User: What is the target, and where does the binder sit?

Reply: The target is FH protein interacting protein FIP2 from Asteroideae, possibly a single domain of it. An 87-residue minibinder lies against a site made of target strands and neighbouring loops. Every structure and binding outcome here is a prediction, with no measurement behind it.

User: The target sequence is: MLCKLSSLDHEATTTSIIRLATTDQDASGAGQLNLSRVDFSYACLKNVFFSHANLYDADFRMADLTHANLEGANLERADLRGAKLTNANLKGANLRYAYLNNADLKGAKLDGANLHEAYGSTMN

The starting binder is: MSKELKLGLLVSVFKSKDGKSSVIYIETTKIEKILKRLIEIAKKYNLQMGVNLAEDEEGEKYAQVFIVIPESNTEAKKEVLEFLKNQ

Backbone model:
């Protein structure tokens, strides 16, 4: 299945991040978007903005996350096997216990990422 | 910008692993119109919603929106998808 380009391989730039919490919690510090345990397998998510999102135990198997912004995201236990993470921003992301077998991390930025107990991680 | 985004709206639907939630992902250049209505719907049904404002390489502004809907709330899912279908 061919993943369509959402923008001509352009890295996403953002001037603001707005997250709306519709729970009782006051969002003065912006509530974390909760996408935990969502099945994104095989999804086309190029340039997606997941900065600081809760992606705990999410399924990204074979997803296209090229140029995605995952800075500070919680990817603990996430399944990234076979995911395309080319040029993704993973700075400060929590990848504890994540599955990274066959993930394409070429050009990915991993400064400060937590890879403790991550499985199959390679830094090619 | 993708061909679909140049038409003003791109919609994807995902599900949680247990099938109990849908996540609707929207990219749109019709920022004010789409966000105003989606925020109204999210407040009506007490839904979690995430919004990011971005620019493409040509400087055109667009929004990336996530809406999380419990599958038990069939009216919320229907209202969001019918609104988006009519855009």
């Amino acid at each position: 299945m061919l993943c369509k380009l959402s923008s001509l391989d352009h890295e996403a730039t953002t001037t603001s991040i707005i997250r709306l919490a519709t729970t009782d919690q006051d969002a003065s510090g912006a509530g974390q978007l909760n996408l935990s345990r969502v099945d994104f397998s095989y999804a086309c998510l190029k340039n997606v903005f997941f900065s600081h999102a809760n992606l705990y135990d999410a399924d990204f198997r074979m997803a296209d996350l090229t140029h995605a912004n995952l800075e500070g995201a919680n990817l603990e236990r996430a399944d990234l096997r076979g995911a395309k993470l080319t040029n993704a921003n993973l700075k400060g992301a929590n990848l504890r216990y994540a599955y990274l077998n066959n993930a394409d991390l070429k050009g990915a930025k991993l400064d400060g990422a937590n890879l403790h107990e991550a499985y199959g991680s390679t830094m090619n | 910008m993708s061909k679909e985004l140049k038409l003003g709206l791109l919609v994807s639907v995902f599900k949680s692993k247990d099938g109990k939630s849908s996540v609707i992902y929207i990219e749109t250049t019709k920022i004010e119109k789409i966000l105003k209505r989606l925020i109204e719907i999210a407040k009506k049904y007490n839904l979690q919603m995430g919004v990011n404002l971005a620019e493409d390489e040509e400087g055109e502004k667009y929004a990336q929106v996530f809406i999380v809907i419990p599958e038990s709330n069939t009216e919320a899912k229907k209202e969001v998808l019918e609104f988006l279908k009519n855009q």

What does the binder mutant p.Ser16Arg + p.Glu27Pro + p.Glu57Met + p.Tyr62Val do?

Reply: Computed binding goes down sharply, with no reliable placement. Originally, Glu57 rests on target His10, while Ser16 and Tyr62 only graze the target. Proline may disrupt the binder's second strand, but its effect is not isolated.

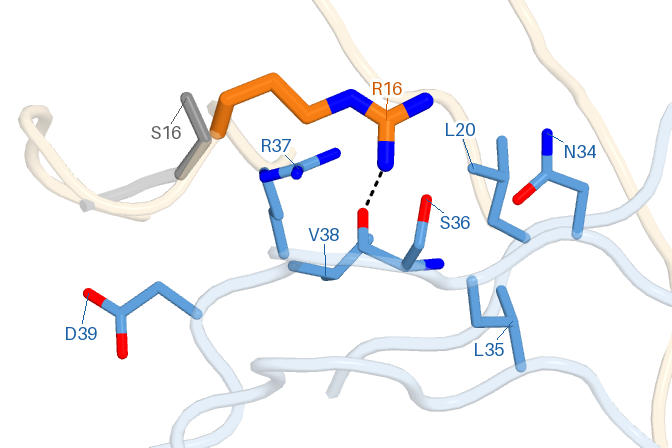
Binder p.Ser16Arg near target Arg37, Val38 and Asp39, with the old side chain gray, the new orange and target residues blue. Throughout, dashed lines are the polar contacts of just the one model drawn; the text goes by what most predictions agree on, which may be fewer bonds.

User: And p.Asn52Leu?

Reply: Predicted binding is far weaker. Asn52, on the third strand, lies against target Phe49, whereas leucine leaves the docking uncertain. Their sizes are similar, so polarity or shape probably matters here.

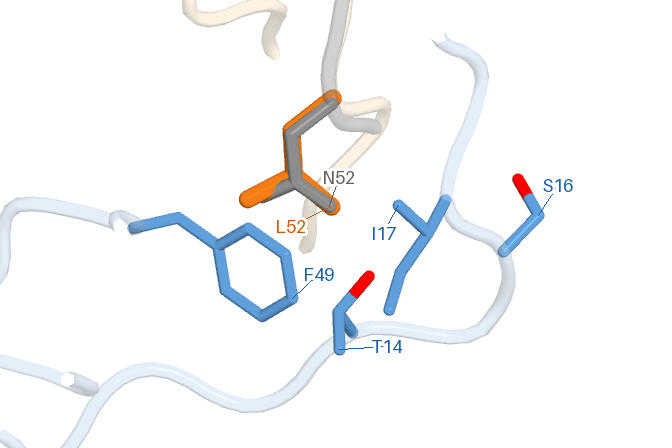
Binder p.Asn52Leu, overlaid on the earlier pose, near target Thr14 and Phe49.

User: What about p.Phe14Met + p.Glu55Ser?

Reply: The pair is predicted to be very damaging. First-strand Phe14 nestles against target Phe40 and Ala43, while Glu55 is peripheral. Flexible methionine may replace the ring poorly, though no dependable complex shows this.

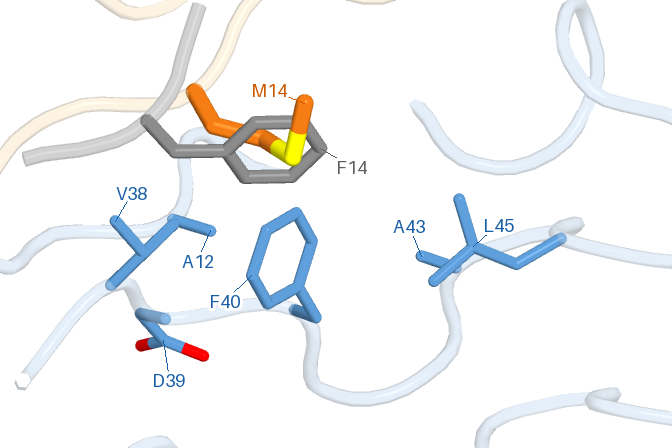
Binder p.Phe14Met beside target Phe40 and Ala43.

User: How does p.Ser2Tyr + p.Gln64Leu fare?

Reply: It is far inferior by the score, and its placement is unresolved. Ser2 has no lasting contact, but fourth-strand Gln64 hydrogen-bonds to the backbone of target Asn47, which a leucine side chain cannot do.

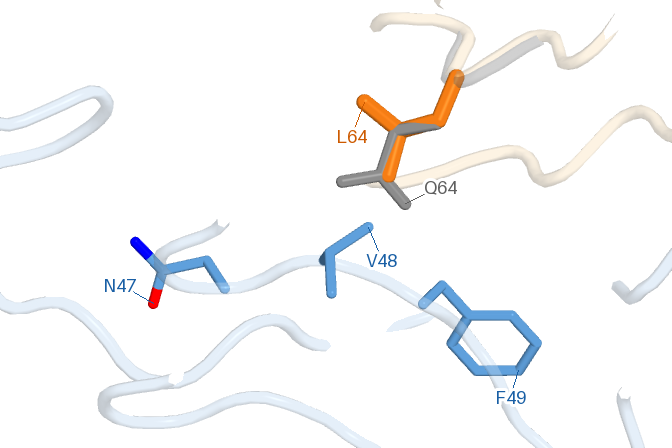
Binder p.Gln64Leu, overlaid on the earlier pose, beside target Asn47.

User: And p.Phe14Gln + p.Val68Leu?

Reply: Computed binding goes down steeply, with no settled arrangement. Val68 only brushes target Asn34 and Leu35. Polar glutamine plausibly suits target Phe40 less than a ring does, although either mutation could contribute.

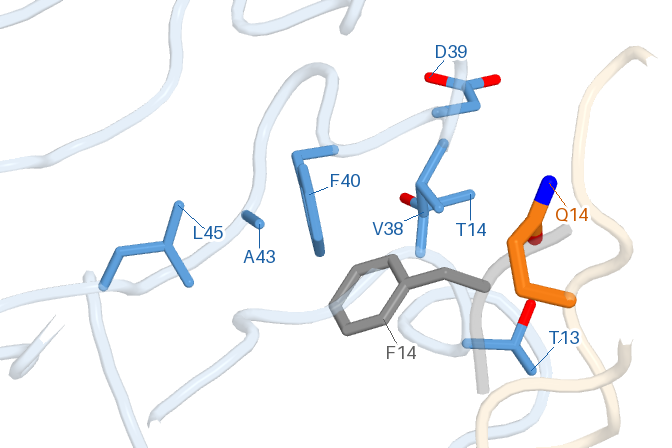
Binder p.Phe14Gln near target Phe40 and Ala43.

User: What happens with p.Glu55Gln + p.Gln64Phe?

Reply: This mutant is predicted to diminish binding greatly. Its contacts are uncertain, but phenylalanine also lacks the amide that bonds to target Asn47. Glu55 merely skims target His10 and Thr13.

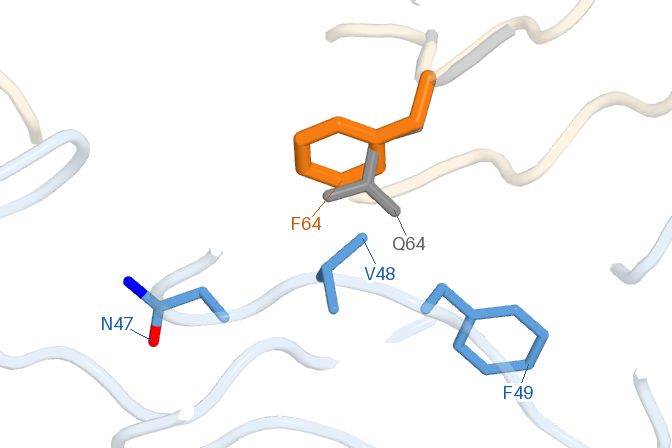
Binder p.Gln64Phe, overlaid on the earlier pose, near target Asn47 and Val48.

User: And p.Asn46Thr + p.Phe66Lys?

Reply: Predicted binding is much weaker, without a credible docking. Loop residue Asn46 is marginal, but fourth-strand Phe66 sits among target Leu33, Leu35, Phe40, Val48 and Phe50. Burying a charge in that oily cluster is probably costly.

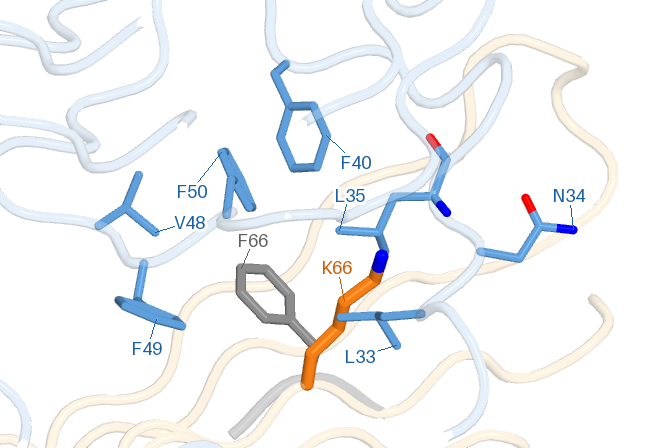
Binder p.Phe66Lys, overlaid on the earlier pose, among target Leu33, Phe40 and Phe50.

User: What about p.Phe14Tyr + p.Lys17Val + p.Asn52Ala + p.Phe66Ile?

Reply: The set is predicted to be severely damaging. Loop residue Lys17 forms a salt bridge with target Asp57, which valine cannot keep. With three other contact residues altered and no trustworthy structure, the cause stays open.

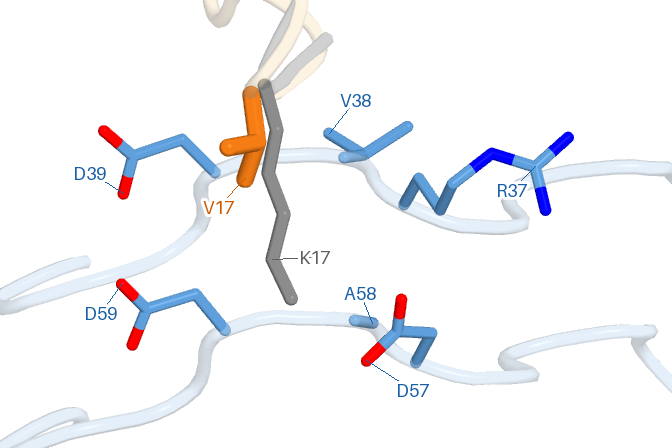
Binder p.Lys17Val near target Arg37 and Asp57.

User: How does p.Ile39Leu + p.Ala54Arg compare?

Reply: It is inferior by the score. Ala54 grazes target Thr14, whereas arginine hydrogen-bonds to the backbone of target Asn47. However, the binder shifts, and target Leu20 loses both its packing with binder Met49 and its light touch with helix position 39, perhaps outweighing the new bond.

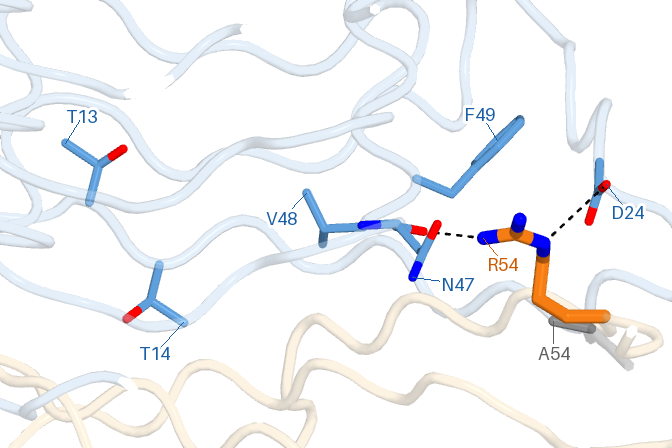
Binder p.Ala54Arg near target Thr14 and Asn47.

User: And p.Met1Thr + p.Phe14Leu + p.Lys17Tyr + p.Glu57Asn?

Reply: Computed binding goes down heavily, leaving no clear pose. The ring against target Phe40 and the charge facing target Asp57 disappear together, and either loss could matter.

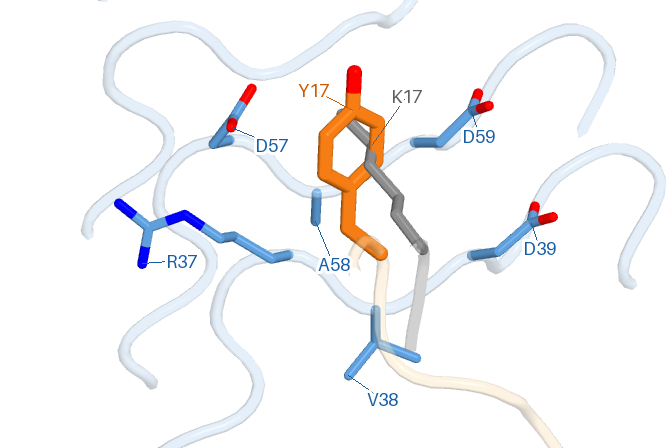
Binder p.Lys17Tyr, overlaid on the earlier pose, near target Arg37 and Asp57.

User: What does p.Ala42Met + p.Asn46Asp + p.Leu53Tyr + p.Phe66Tyr do?

Reply: Predicted binding is far weaker, and the geometry is unreliable. Ala42 and Asn46 scarcely reach target Thr22. Tyrosine may crowd target Ile18, where Leu53 rests, and at position 66 it brings a hydroxyl to the hydrophobic cluster.

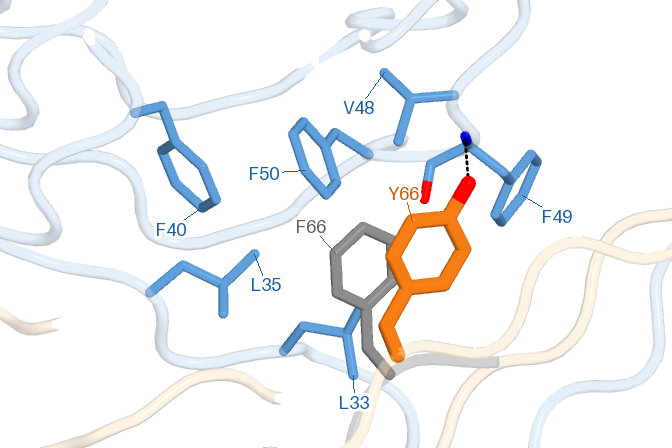
Binder p.Phe66Tyr among target Leu35, Phe40 and Phe50.

User: And p.Gly50Tyr + p.Asn52Tyr?

Reply: The pair is predicted to diminish binding. Gly50 lies near target Ile18, Leu20 and Leu33, and Asn52 against target Phe49. Two rings may overfill this face of the strand, though their placement is uncertain.

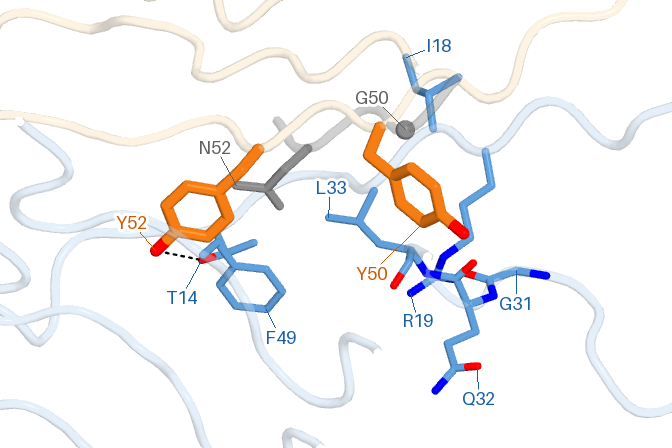
Binder p.Gly50Tyr + p.Asn52Tyr near target Ile18, Leu33 and Phe49.

User: What about p.Tyr25Phe?

Reply: Computed binding goes up sharply, and this mutant becomes the incumbent. On the second strand, Tyr25 contacts target Val48, while phenylalanine reaches target Leu45 too. Removing the hydroxyl probably lets the ring settle into this nonpolar patch. Binder Asn52 and Tyr62 also gain hydrogen bonds to target Asn47, although Lys17, Gln48 and Met49 lose some packing.

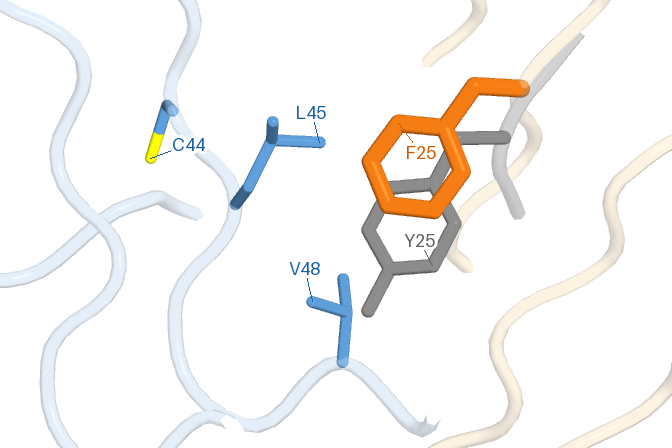
Binder p.Tyr25Phe beside target Leu45 and Val48.

User: On that background, how does p.Glu4Asp + p.Val51Ala + p.Tyr62Phe + p.Val68Ile fare?

Reply: It is superior by the score, so all four mutations carry forward. The binder shifts, and Asp4 hydrogen-bonds to the backbone of target Leu5, where Glu4 has no steady partner. Phe62 trades the bond to target Asn47 for packing against target Leu8 and Ala12. Ile68 firms up a faint contact with target Leu35, and Ala51 keeps its backbone bond to target Ile18 while also packing there. No single mutation can take the credit.

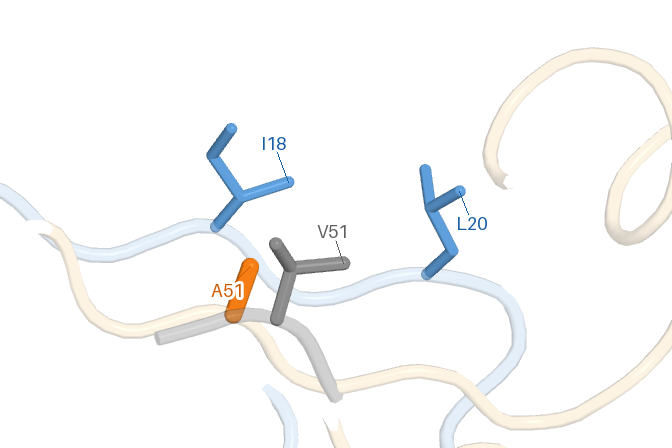
Binder p.Val51Ala near target Ile18 and Leu20.

User: And p.Leu10Phe + p.Phe14Ile + p.Leu47Met + p.Phe66Val?

Reply: Predicted binding is much weaker than the incumbent's, with no convincing complex. Leu10 lies against target Leu5 and Ser6, and Leu47 is marginal. Removing both rings that meet target Phe40 is a plausible cause.

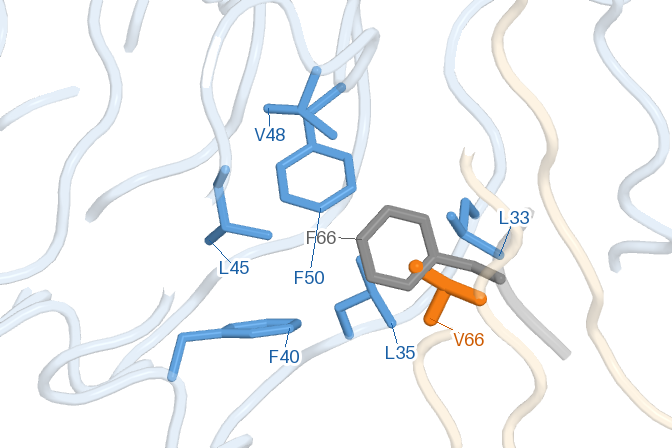
Binder p.Phe66Val among target Phe40, Val48 and Phe50.

User: What happens with p.Asp4Ile?

Reply: It is predicted to be highly damaging. Isoleucine loses the hydrogen bond to target Leu5 and hardly touches it. Contacts rearrange elsewhere, with gains along target Ser16 to Ile18, but binder Phe25 loses target Val48, and Ile39 and Lys43 lose target Leu20. Aspartate may therefore help hold the whole arrangement.

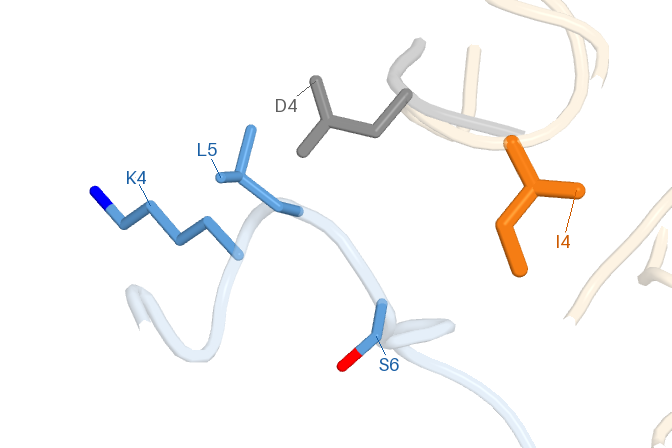
Binder p.Asp4Ile beside target Leu5.

User: How about p.Gly50Gln + p.Asn52Ser?

Reply: The pair is predicted to boost binding and joins the incumbent. Where glycine offers little contact, Gln50 lies against target Ile17, Arg19 and Leu33, hydrogen-bonding to target Arg19 and the Phe49 backbone. Ser52 gives up asparagine's bond to target Thr14 and touches only lightly. Glutamine seems to fill a gap, perhaps with serine making room, but neither appears alone.

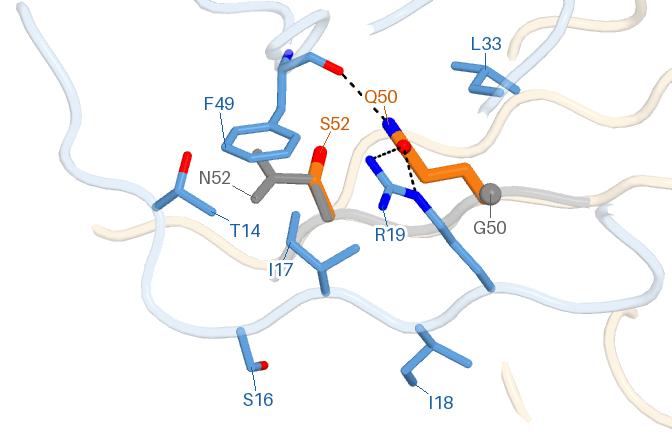
Binder p.Gly50Gln + p.Asn52Ser near target Ile17, Arg19 and Phe49.

User: And p.Asn46Lys + p.Asp56Asn?

Reply: This mutant is predicted to be tolerated, scoring about level, so the incumbent stays. Asn56 sits more closely against target His10 and Ala12 than aspartate does. Position 46 remains peripheral, and binder Gln48 loses its packing with target Thr22.

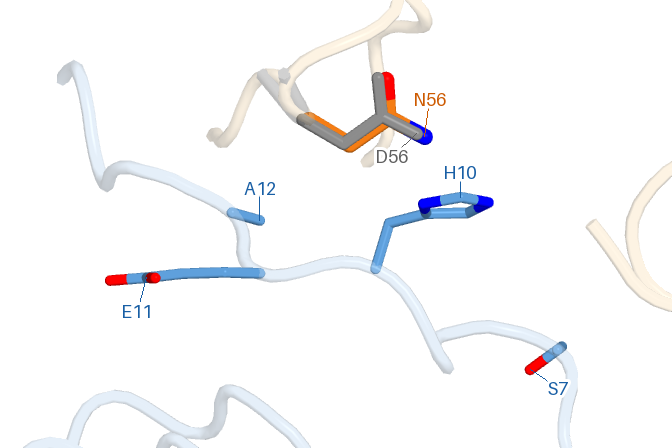
Binder p.Asp56Asn near target His10 and Ala12.

User: Which design is best overall?

Reply: It is the one carrying p.Glu4Asp + p.Tyr25Phe + p.Gly50Gln + p.Val51Ala + p.Asn52Ser + p.Tyr62Phe + p.Val68Ile. Its predicted binding is far stronger than the starting binder's, and its interface is confidently modelled.

Its sequence is: MSKDLKLGLLVSVFKSKDGKSSVIFIETTKIEKILKRLIEIAKKYNLQMQASLAEDEEGEKFAQVFIIIPESNTEAKKEVLEFLKNQ

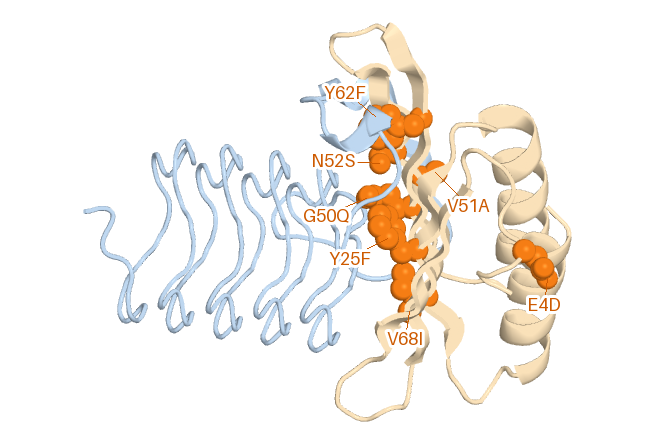
The final complex, with the target pale blue, the binder pale orange and side chains that differ from the start as orange spheres.

User: What does this target want from a binder?

Reply: The predictions favor a hydrophobic sheet face, with binder Phe14, Val23, Phe25, Phe66 and Ile68 covering the target patch around Leu35, Phe40, Leu45 and Val48, and binder Phe62 meeting target Leu8 and Ala12. Alongside it, binder positions 49, 51, 53 and 55 pair backbones with the target from Thr13 to Leu20.

They also favor specific polar side chains on the binder: Asp4, Lys17 facing target Asp57, Gln50 reaching target Arg19, a small polar residue at 52, and Gln64 bonding to the target's loop backbone.

Single mutations argue against a ring hydroxyl at 25, leucine at 52 and isoleucine at 4. Replacing Phe14, Lys17, Gln64 or Phe66 also looks unfavorable, although that evidence comes only from combined mutations.